Student: The target is the abasic site processing protein from Ruminococcus, and the binder is an antibody Fv.

Target sequence: MTDSWYRRRCVIPASWYYEWGYPVYDDDSRSITEHRNTKKVKFAIQTEGSDITYIAGLYRYEEHDGMQVPMFSVLTREAAGTVKDIHDRMPVILDKDNILEWIRPNGDPSAIVEKALSNMVFERAVDYPRFPPETITA
Starting design, H: (VH) and L: (VL), each chain numbered sequentially: VH: QVQLVQSGAEVKKPGSSVKVSCKASGYTFTDYSIHWVRQAPGQGLEWIGYIDPGDGYIEYNQNFKDKATITADESTNTAYMELSSLRSEDTAFYFCARNSPDSSYWGQGTTVTVSS VL: DIQLTQSPSSLSASVGDRVTMSCKSSQSILFRPDKKNYLAWYQQKPGKAPKLLIYWVSSLASGVPSRFSGSGSGTDFTLTISSLQPEDIATYYCHQSKYLSTFGGGTKLEIK

Here is the predicted structure of the unmutated complex.
């Protein structure tokens, strides 16, 4: 376990995040794209029932030009739920109610990661893949 | 300041190929997709496909999968569209465009004429 | 594919008239993560590239006169010109960019 795991946890709020995967059936679709004959496409992925997706991260300070700059990384896990149909990894997604415990210095990070959300909805990205600027590519 | 400048008009024989260029300036080329659109004489707009130069992702209109090949060259800030096996039905104006949700910049158009 | 059907295909009106035209989508163009319908309107004058007028159904693009407005919901969308001007002679296209960009067939607007 890194020092950041024990001491410097953060939350990255996003409107959604992106992941590359093959087109698959959803529960309401009768069409299929044969993924062996197609390339991966970009999906926008969001916490079910929420306008904000809370992504768990770790941060540390690095010196750049004599200043301390915070640098972060996204915590990832094995994909769960419908996300595993499009990719094998996903960010650790936090419930809003677990954010304070996640960032609290003396919190139990393992307990919070075990409560990570897996109820995600996804949709193929719109034709403007770098918009909006606050999205995250996992 | 954003400007898309396309290559000049082309006259081609049936069965040949043509490659149209679209040189972008005034913005970071890899931040935006380049779309290709055609318009046959007296007809409406028909989307051909796009390329995201940042990651190389390409999508095609199904009707153009076997007709068009879209590429980009980051070193020259230029997108290309090649049309193969030209037929008289491919006679049209061809536009490139840089689109975002709230803005759209278009090249001046390139006439491709296919005749024997 | 998402098909867009515009009506009427052509339309003639007098300067000062209120003009409306319709665009119907074969399926939803709502992008659920941002809750926006990715429906745009373009104006094209003869010999020119298309010009963006309206995006996200009702948002006015920069530099576009306020006599242009858009509305709609679901799969039914409308472009309105509140007081037609002589320079509005053009063909108008709706456009969706939710998935695999498509254009409507156009509405050609002429002045009587």
């Amino acid at each position: 376990m890194t020092d950041s795991w024990y001491r410097r946890r953060c939350v990255i709020p996003a409107s959604w995040y992106y992941e590359w995967g093959y087109p698959v059936y959803d529960d309401d679709s009768r069409s299929i794209t044969e993924h062996r004959n197609t390339k991966k496409v970009k999906f926008a992925i969001q916490t079910e029932g929420s306008d904000i997706t809370y992504i768990a991260g770790l941060y540390r300070y690095e010196e750049h030009d004599g200043m301390q700059v915070p640098m972060f990384s996204v915590l990832t896990r094995e994909a769960a739920g419908t996300v595993k149909d499009i990719h094998d990894r996903m960010p650790v997604i936090l419930d809003k109610d677990n954010i304070l415990e996640w960032i609290r210095p003396n919190g139990d990070p393992s307990a919070i990661v075990e409560k990570a959300l897996s109820n995600m909805v996804f949709e193929r990205a719109v034709d403007y893949p770098r918009f909006p600027p606050e999205t995250i590519t996992a | 300041q954003v400007q898309l400048v396309q290559s000049g008009a082309e006259v081609k024989k049936p069965g040949s190929s043509v490659k149209v260029s679209c040189k972008a300036s005034g913005y970071t080329f890899t931040d935006y997709s380049i779309h290709w659109v055609r318009q046959a004489p007296g007809q409406g707009l028909e989307w051909i496909g796009y390329i995201d130069p940042g990651d190389g992702y390409i999508e095609y209109n199904q009707n153009f999968k076997d007709k068009a090949t879209i590429t980009a060259d980051e070193s020259t800030n230029t997108a290309y569209m090649e049309l193969s096996s030209l037929r008289s039905e491919d006679t049209a104006f061809y536009f490139c465009a840089r689109n975002s949700p709230d803005s759209s910049y278009w090249g001046q158009g390139t006439t491709v004429t296919v005749s024997s | 594919d998402i098909q867009l059907t515009q009506s009427p295909s052509s339309l003639s009106a007098s300067v000062g008239d209120r003009v409306t035209m319709s665009c119907k989508s074969s399926q939803s163009i709502l992008f659920r993560p941002d809750k926006k319908n990715y429906l745009a309107w373009y104006q094209q004058k003869p010999g020119k590239a298309p010009k963006l007028l309206i995006y996200w159904v009702s948002s006015l693009a920069s530099g576009v006169p306020s006599r242009f407005s858009g509305s709609g919901s679901g799969t039914d969308f409308t472009l309105t010109i509140s007081s037609l001007q002589p320079e509005d002679i053009a063909t108008y296209y709706c456009h969706q960019s939710k998935y695999l960009s498509t254009f409507g067939g156009g509405t050609k607007l002429e002045i009587k």

Every structure and every effect on binding here is computed from models, and none has been tested in the laboratory.

Student: The first round makes two replacements, H:N99H in CDR-H3 and L:K35T in CDR-L1. How does the pair fare?

Tutor: It scores below the parent sequence in predicted affinity. In the parent, H:N99 rests against the target's Y128, and L:K35 forms a salt bridge with the target's D51. The model of the new pair is too uncertain to read contacts from. Threonine has no charge to offer D51, which may contribute, but the two effects can't be separated. The parent stays.

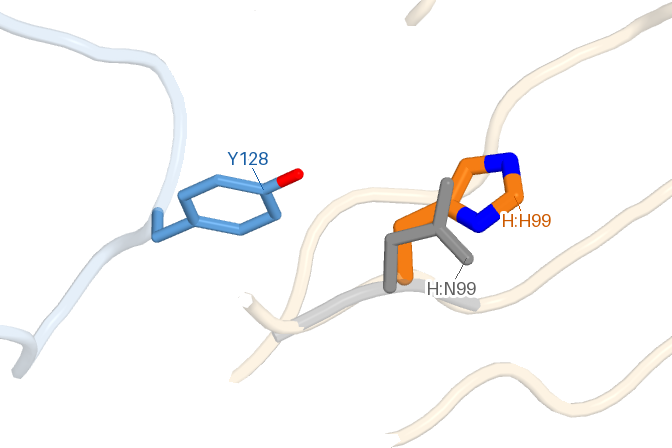
Close-up of H:N99H with the target's Y128; the old side chain is gray, the new one orange and the target blue. Each close-up shows one of several predicted models, with close polar atoms joined by dashes; the discussion ignores those that don't recur across predictions.

Student: Next, H:D31F in CDR-H1 comes together with H:D52L in CDR-H2. What changes?

Tutor: Predicted affinity hardly moves, so the parent is kept. H:D52 loses its salt bridge with the target's R130, and H:L52 finds no steady contact. Meanwhile H:F31 stacks up against the target's F131 and pairs backbone to backbone with R130, while H:S33 and H:H35 gain hydrogen bonds to D127. Perhaps these gains offset the lost charge pair.

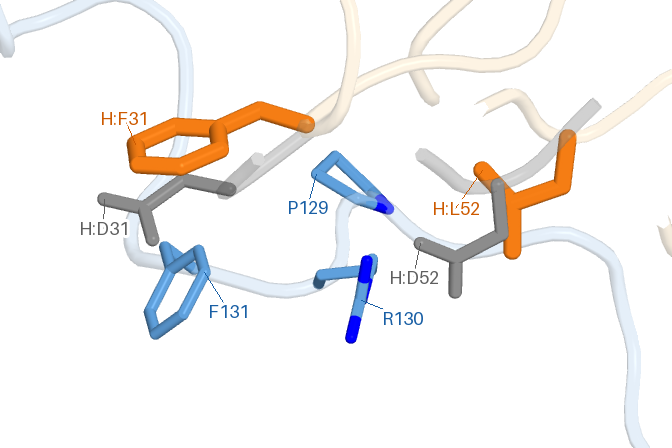
Close-up of H:D31F and H:D52L with the target's P129, R130 and F131.

Student: And H:D52I, on its own?

Tutor: It underperforms the parent in silico by a wide margin, and is dropped. H:D52 touches the target's P129 and R130 and holds a salt bridge with R130. Isoleucine cannot form one, a likely part of the loss, though the new pose is too uncertain to inspect. H:D52L held level only alongside H:D31F, which may have compensated.

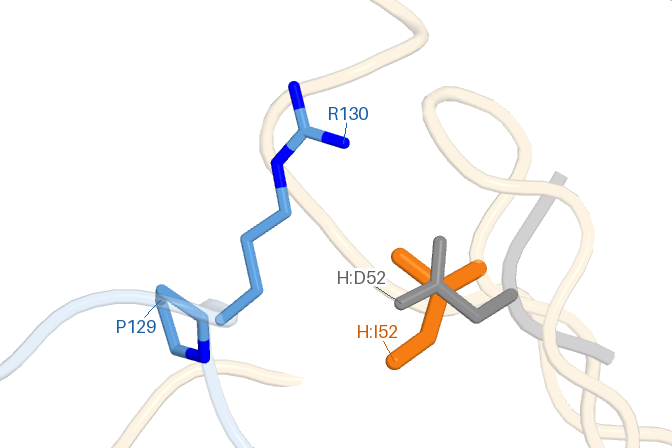
Close-up of H:D52I with the target's P129 and R130.

Student: What about L:P33F, in CDR-L1?

Tutor: This one is predicted to boost binding, so it joins the parent sequence. L:P33 touches the target's W16 and gives a backbone hydrogen bond to Q46. L:F33 gives up that bond but lies against W16, A44, I45, Q46, V121 and F122. A large aromatic side chain probably suits this mostly hydrophobic patch better than a small proline. Some contacts elsewhere disappear, including the one between H:D52 and P129.

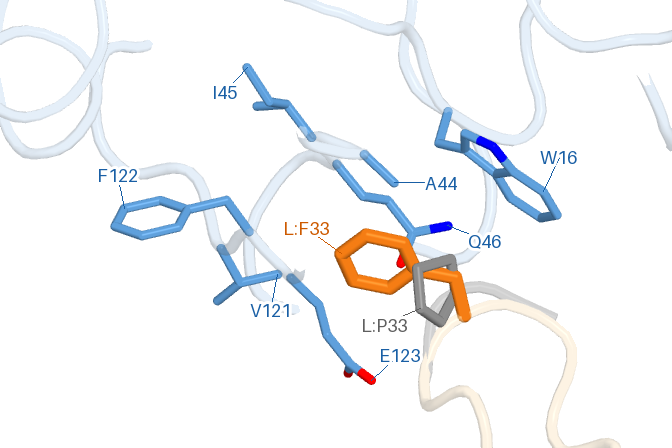
Close-up of L:P33F with the target's W16, A44, I45, Q46, V121, F122 and E123.

Student: With L:F33 in place, consider H:E59R in CDR-H2 plus H:S100T in CDR-H3.

Tutor: The pair is about level with the parent in predicted affinity, and isn't adopted. H:E59 bridges to the target's K39 and R124. H:R59 instead sits near R124 with the same charge, but forms a salt bridge with D127. One favorable charge pairing replaces another, which may be why little changes. Position H:100 makes only slight contact with Y128 either way.

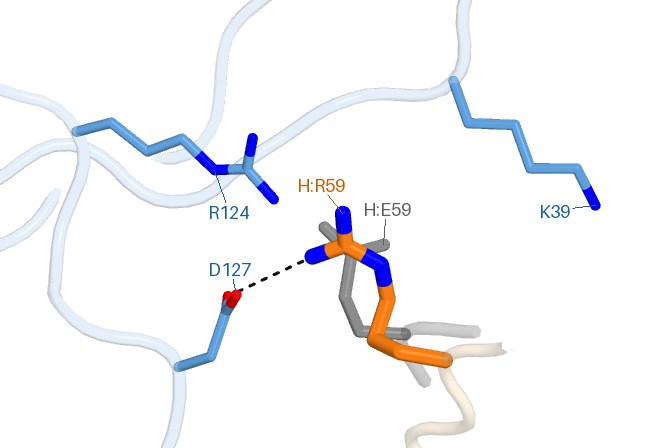
Close-up of H:E59R with the target's K39, R124 and D127.

Student: Now L:F31I, in CDR-L1.

Tutor: Predicted affinity falls sharply, and the parent stands. L:F31 nestles among the target's W16, A44, E123 and V126. Isoleucine is hydrophobic too, but smaller and without a ring, so it probably can't replace those contacts. The model gives no trustworthy view of where it goes.

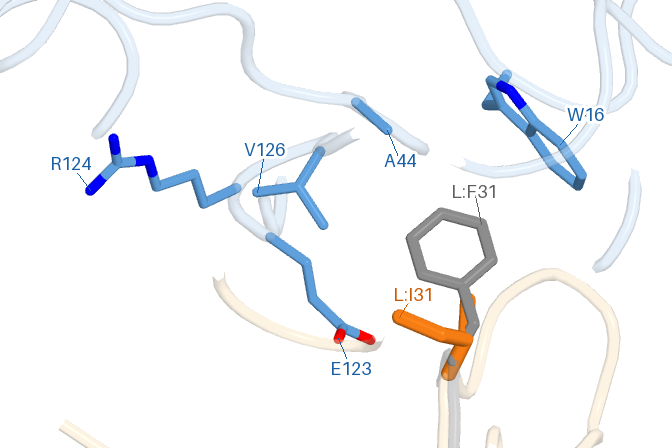
Close-up of L:F31I with the target's W16, A44, E123, R124 and V126.

Student: What does L:Y99L do, over in CDR-L3?

Tutor: It outperforms the parent in silico, and L:L99 is carried forward. L:Y99 has a hydrogen bond to the target's R124 as well as side-chain contact; leucine keeps only the contact. Elsewhere, H:Y32 gains contact with P129 and H:S33 a hydrogen bond to D127, while H:N99, H:P101 and L:W56 each lose a contact. That mixture doesn't clearly explain the gain.

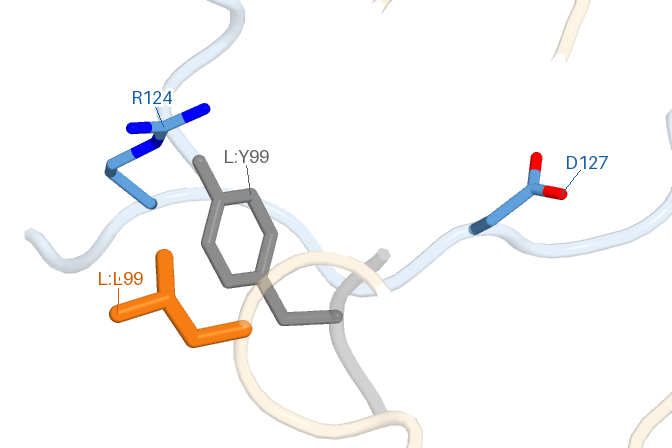
Close-up of L:Y99L with the target's R124 and D127.

Student: The next round joins H:Y57L in CDR-H2 with L:L100M in CDR-L3. Better or worse?

Tutor: Neither: predicted affinity is essentially unchanged, and the parent remains. H:Y57 lies against the target's W20, K39 and V41, whereas leucine only grazes K40, V41 and K42. H:Y50 and H:I58 lose contacts too, and L:100 has little contact before or after. On contacts alone one might expect a drop, so they don't account for this result.

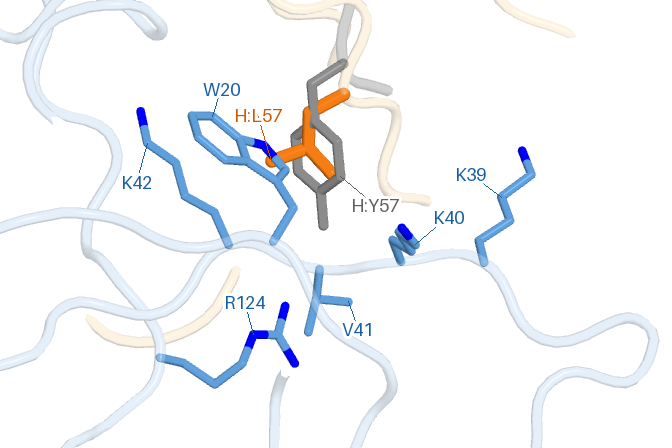
Close-up of H:Y57L with the target's W20, K39, K40, V41, K42 and R124.

Student: Then H:S33R, in CDR-H1?

Tutor: It comes out even with the parent in predicted affinity, so serine stays. H:S33 makes a hydrogen bond to the target's D127; H:R33 replaces it with a salt bridge. The opposite charges suit each other, but H:Y50 loses its own contact with D127, which may cancel the benefit.

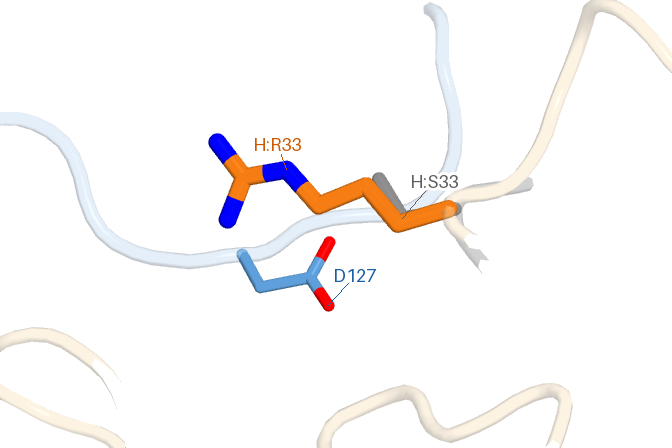
Close-up of H:S33R with the target's D127.

Student: Does H:T30L, also in CDR-H1, make a difference?

Tutor: Almost none: predicted affinity holds steady, and the parent is retained. Both threonine and leucine only brush the target's R130, so the side chain here probably has little to work with.

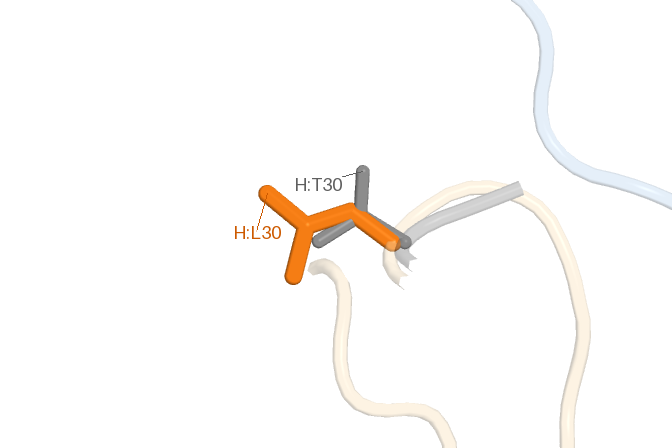
Close-up of H:T30L, with no target residue near enough to be drawn.

Student: L:R32S in CDR-L1 and L:K98Y in CDR-L3 arrive together. What is the result?

Tutor: The pair scores about the same as the parent in predicted affinity, and is set aside. L:R32 touches the target's V121 and E123, and L:K98 forms a salt bridge with E123. Their replacements both make hydrogen bonds to E123, and L:F33 now reaches it too. Polar contacts may make up for the lost positive charge.

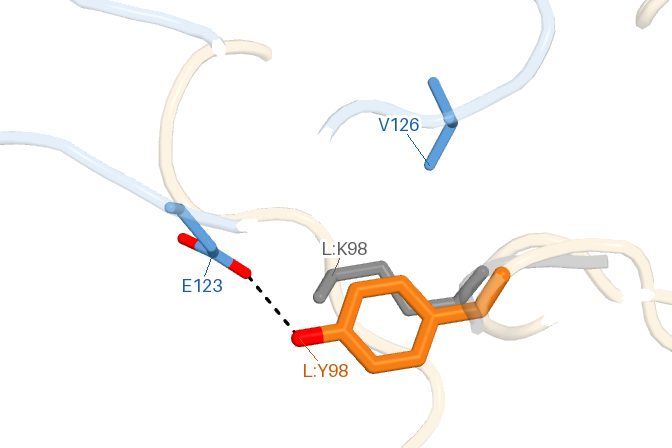
Close-up of L:K98Y with the target's E123 and V126.

Student: How about H:Y32L, in CDR-H1?

Tutor: Predicted affinity is no different to speak of, so tyrosine stays. Both side chains rest against the target's P129. Leucine has no ring, but it is still hydrophobic, which may be enough beside a proline.

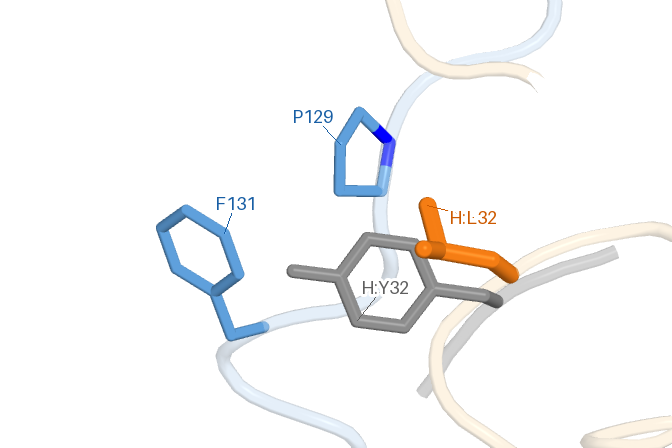
Close-up of H:Y32L with the target's P129 and F131.

Student: Back at H:30, what does H:T30D do?

Tutor: It ties with the parent in predicted affinity, and the parent is kept. An acid might be expected to attract the target's R130, but H:D30 makes only marginal contact with it, as threonine does, and no salt bridge appears.

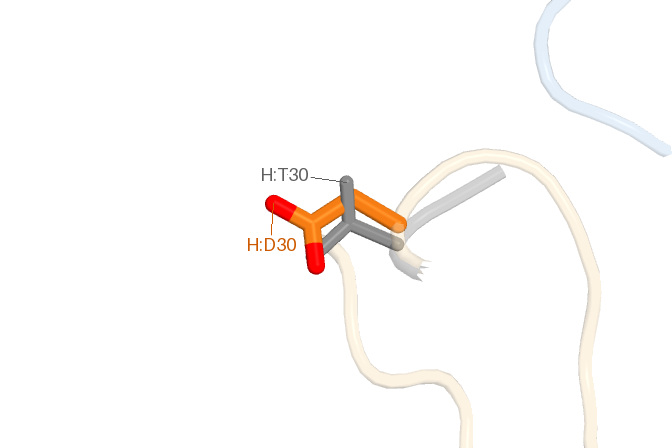
Close-up of H:T30D, with no target residue near enough to be drawn.

Student: And H:D52E, in CDR-H2?

Tutor: Again the predicted affinity is similar, and aspartate remains. H:D52 forms a salt bridge with the target's R130, while the longer glutamate forms one with K42. Both sit close to D127, which has the same charge. Keeping an acid that finds a basic partner could explain the even result.

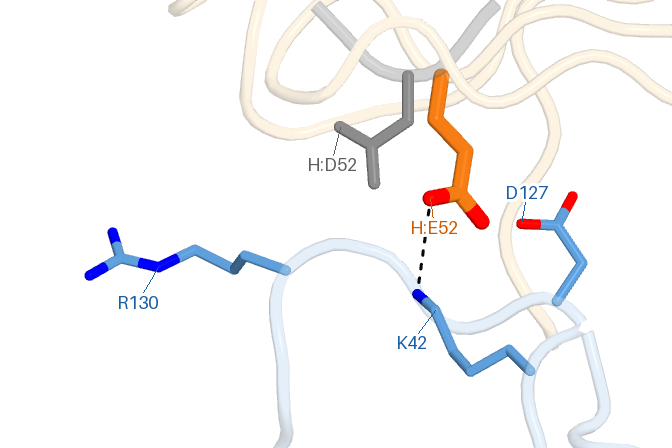
Close-up of H:D52E with the target's K42, D127 and R130.

Student: Next come H:Y57H in CDR-H2 and L:Y38W in CDR-L1, as a pair.

Tutor: Predicted affinity rises, and both replacements enter the parent sequence. H:H57 keeps contact with the target's W20 but loses K39 and V41. L:Y38 touches V126 and has a hydrogen bond to Y128; L:W38 lies against both residues, and L:W56 gains contact with Y128. The larger aromatic surface of tryptophan may help, but this round can't say which replacement matters.

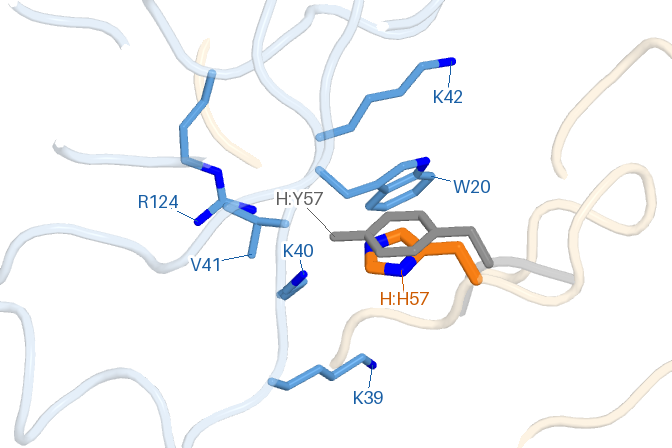
Close-up of H:Y57H with the target's W20, K39, K40, V41, K42 and R124.

Student: From that parent, try H:Y32I in CDR-H1 with L:S97G in CDR-L3.

Tutor: No meaningful shift in predicted affinity follows, and neither is adopted. H:I32 still rests against the target's P129, as tyrosine does, and L:97 only skims V126 in both versions. H:D55 loses its contact with W20, without a visible penalty in the prediction.

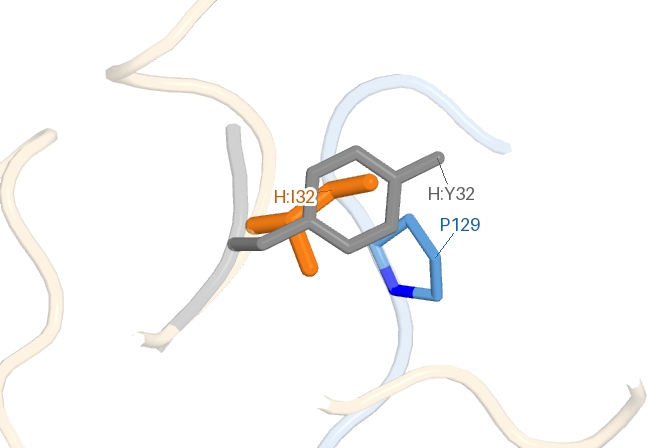
Close-up of H:Y32I with the target's P129.

Student: What if L:R32I is combined with L:W38Y, both in CDR-L1?

Tutor: Together they are predicted to diminish binding, so the parent holds. L:R32 has a salt bridge with the target's E123 and a hydrogen bond to the backbone of F122. Isoleucine loses both, keeping contact with E123 and a backbone hydrogen bond to it. L:Y38 still touches V126 and Y128, but L:W56 loses Y128. The missing charge and the smaller ring could each contribute.

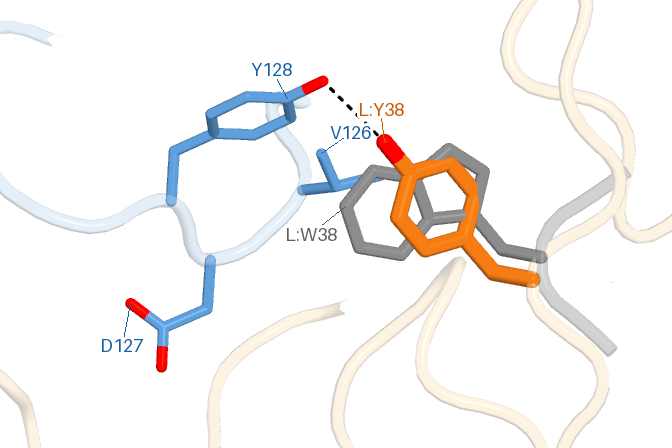
Close-up of L:W38Y with the target's V126, D127 and Y128.

Student: So which design is best overall?

Tutor: The parent that came through that round, carrying L:P33F, L:Y99L, H:Y57H and L:Y38W. Its predicted affinity is far higher than the starting design's, though confidence in the modeled interface is only moderate.

Final design, H: and L: VH: QVQLVQSGAEVKKPGSSVKVSCKASGYTFTDYSIHWVRQAPGQGLEWIGYIDPGDGHIEYNQNFKDKATITADESTNTAYMELSSLRSEDTAFYFCARNSPDSSYWGQGTTVTVSS VL: DIQLTQSPSSLSASVGDRVTMSCKSSQSILFRFDKKNWLAWYQQKPGKAPKLLIYWVSSLASGVPSRFSGSGSGTDFTLTISSLQPEDIATYYCHQSKLLSTFGGGTKLEIK

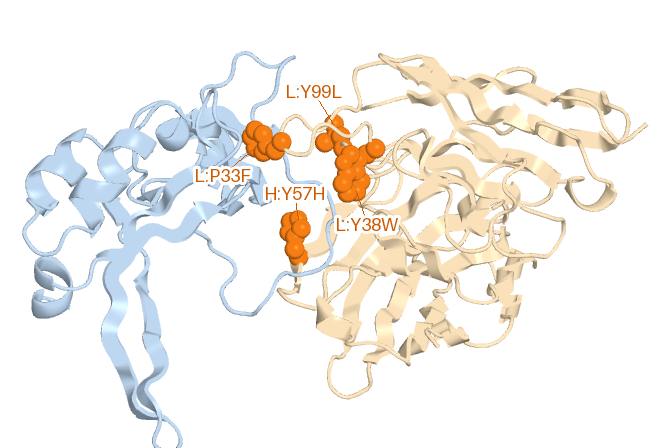
The whole final complex, with the target pale blue, the binder pale orange and the side chains that differ from the start shown as orange spheres.

Student: What, then, does this target want from a binder?

Tutor: The predictions favor aromatic side chains from CDR-L1. Phenylalanine at L:31 and L:33 covers the hydrophobic patch around the target's W16 and A44; avoid shrinking L:31 to isoleucine. At L:38 they lean toward tryptophan over tyrosine, near V126 and Y128, though both comparisons involved a second replacement. At L:99, beside R124, leucine is favored over tyrosine.

Charge matters around that core. H:52 suits an acid, aspartate or glutamate, facing R130 or K42; avoid isoleucine there, and treat leucine with caution. Near E123, L:32 and L:98 seem to want positive or polar side chains, and a lysine at L:35 can pair with D51, but the evidence for these three comes only from paired replacements.

Other positions look forgiving. H:30 accepts threonine, leucine or aspartate, H:32 needs only something hydrophobic against P129, and H:33 can be serine or arginine facing D127. H:57 remains unclear, since histidine and leucine were each modeled only alongside another replacement.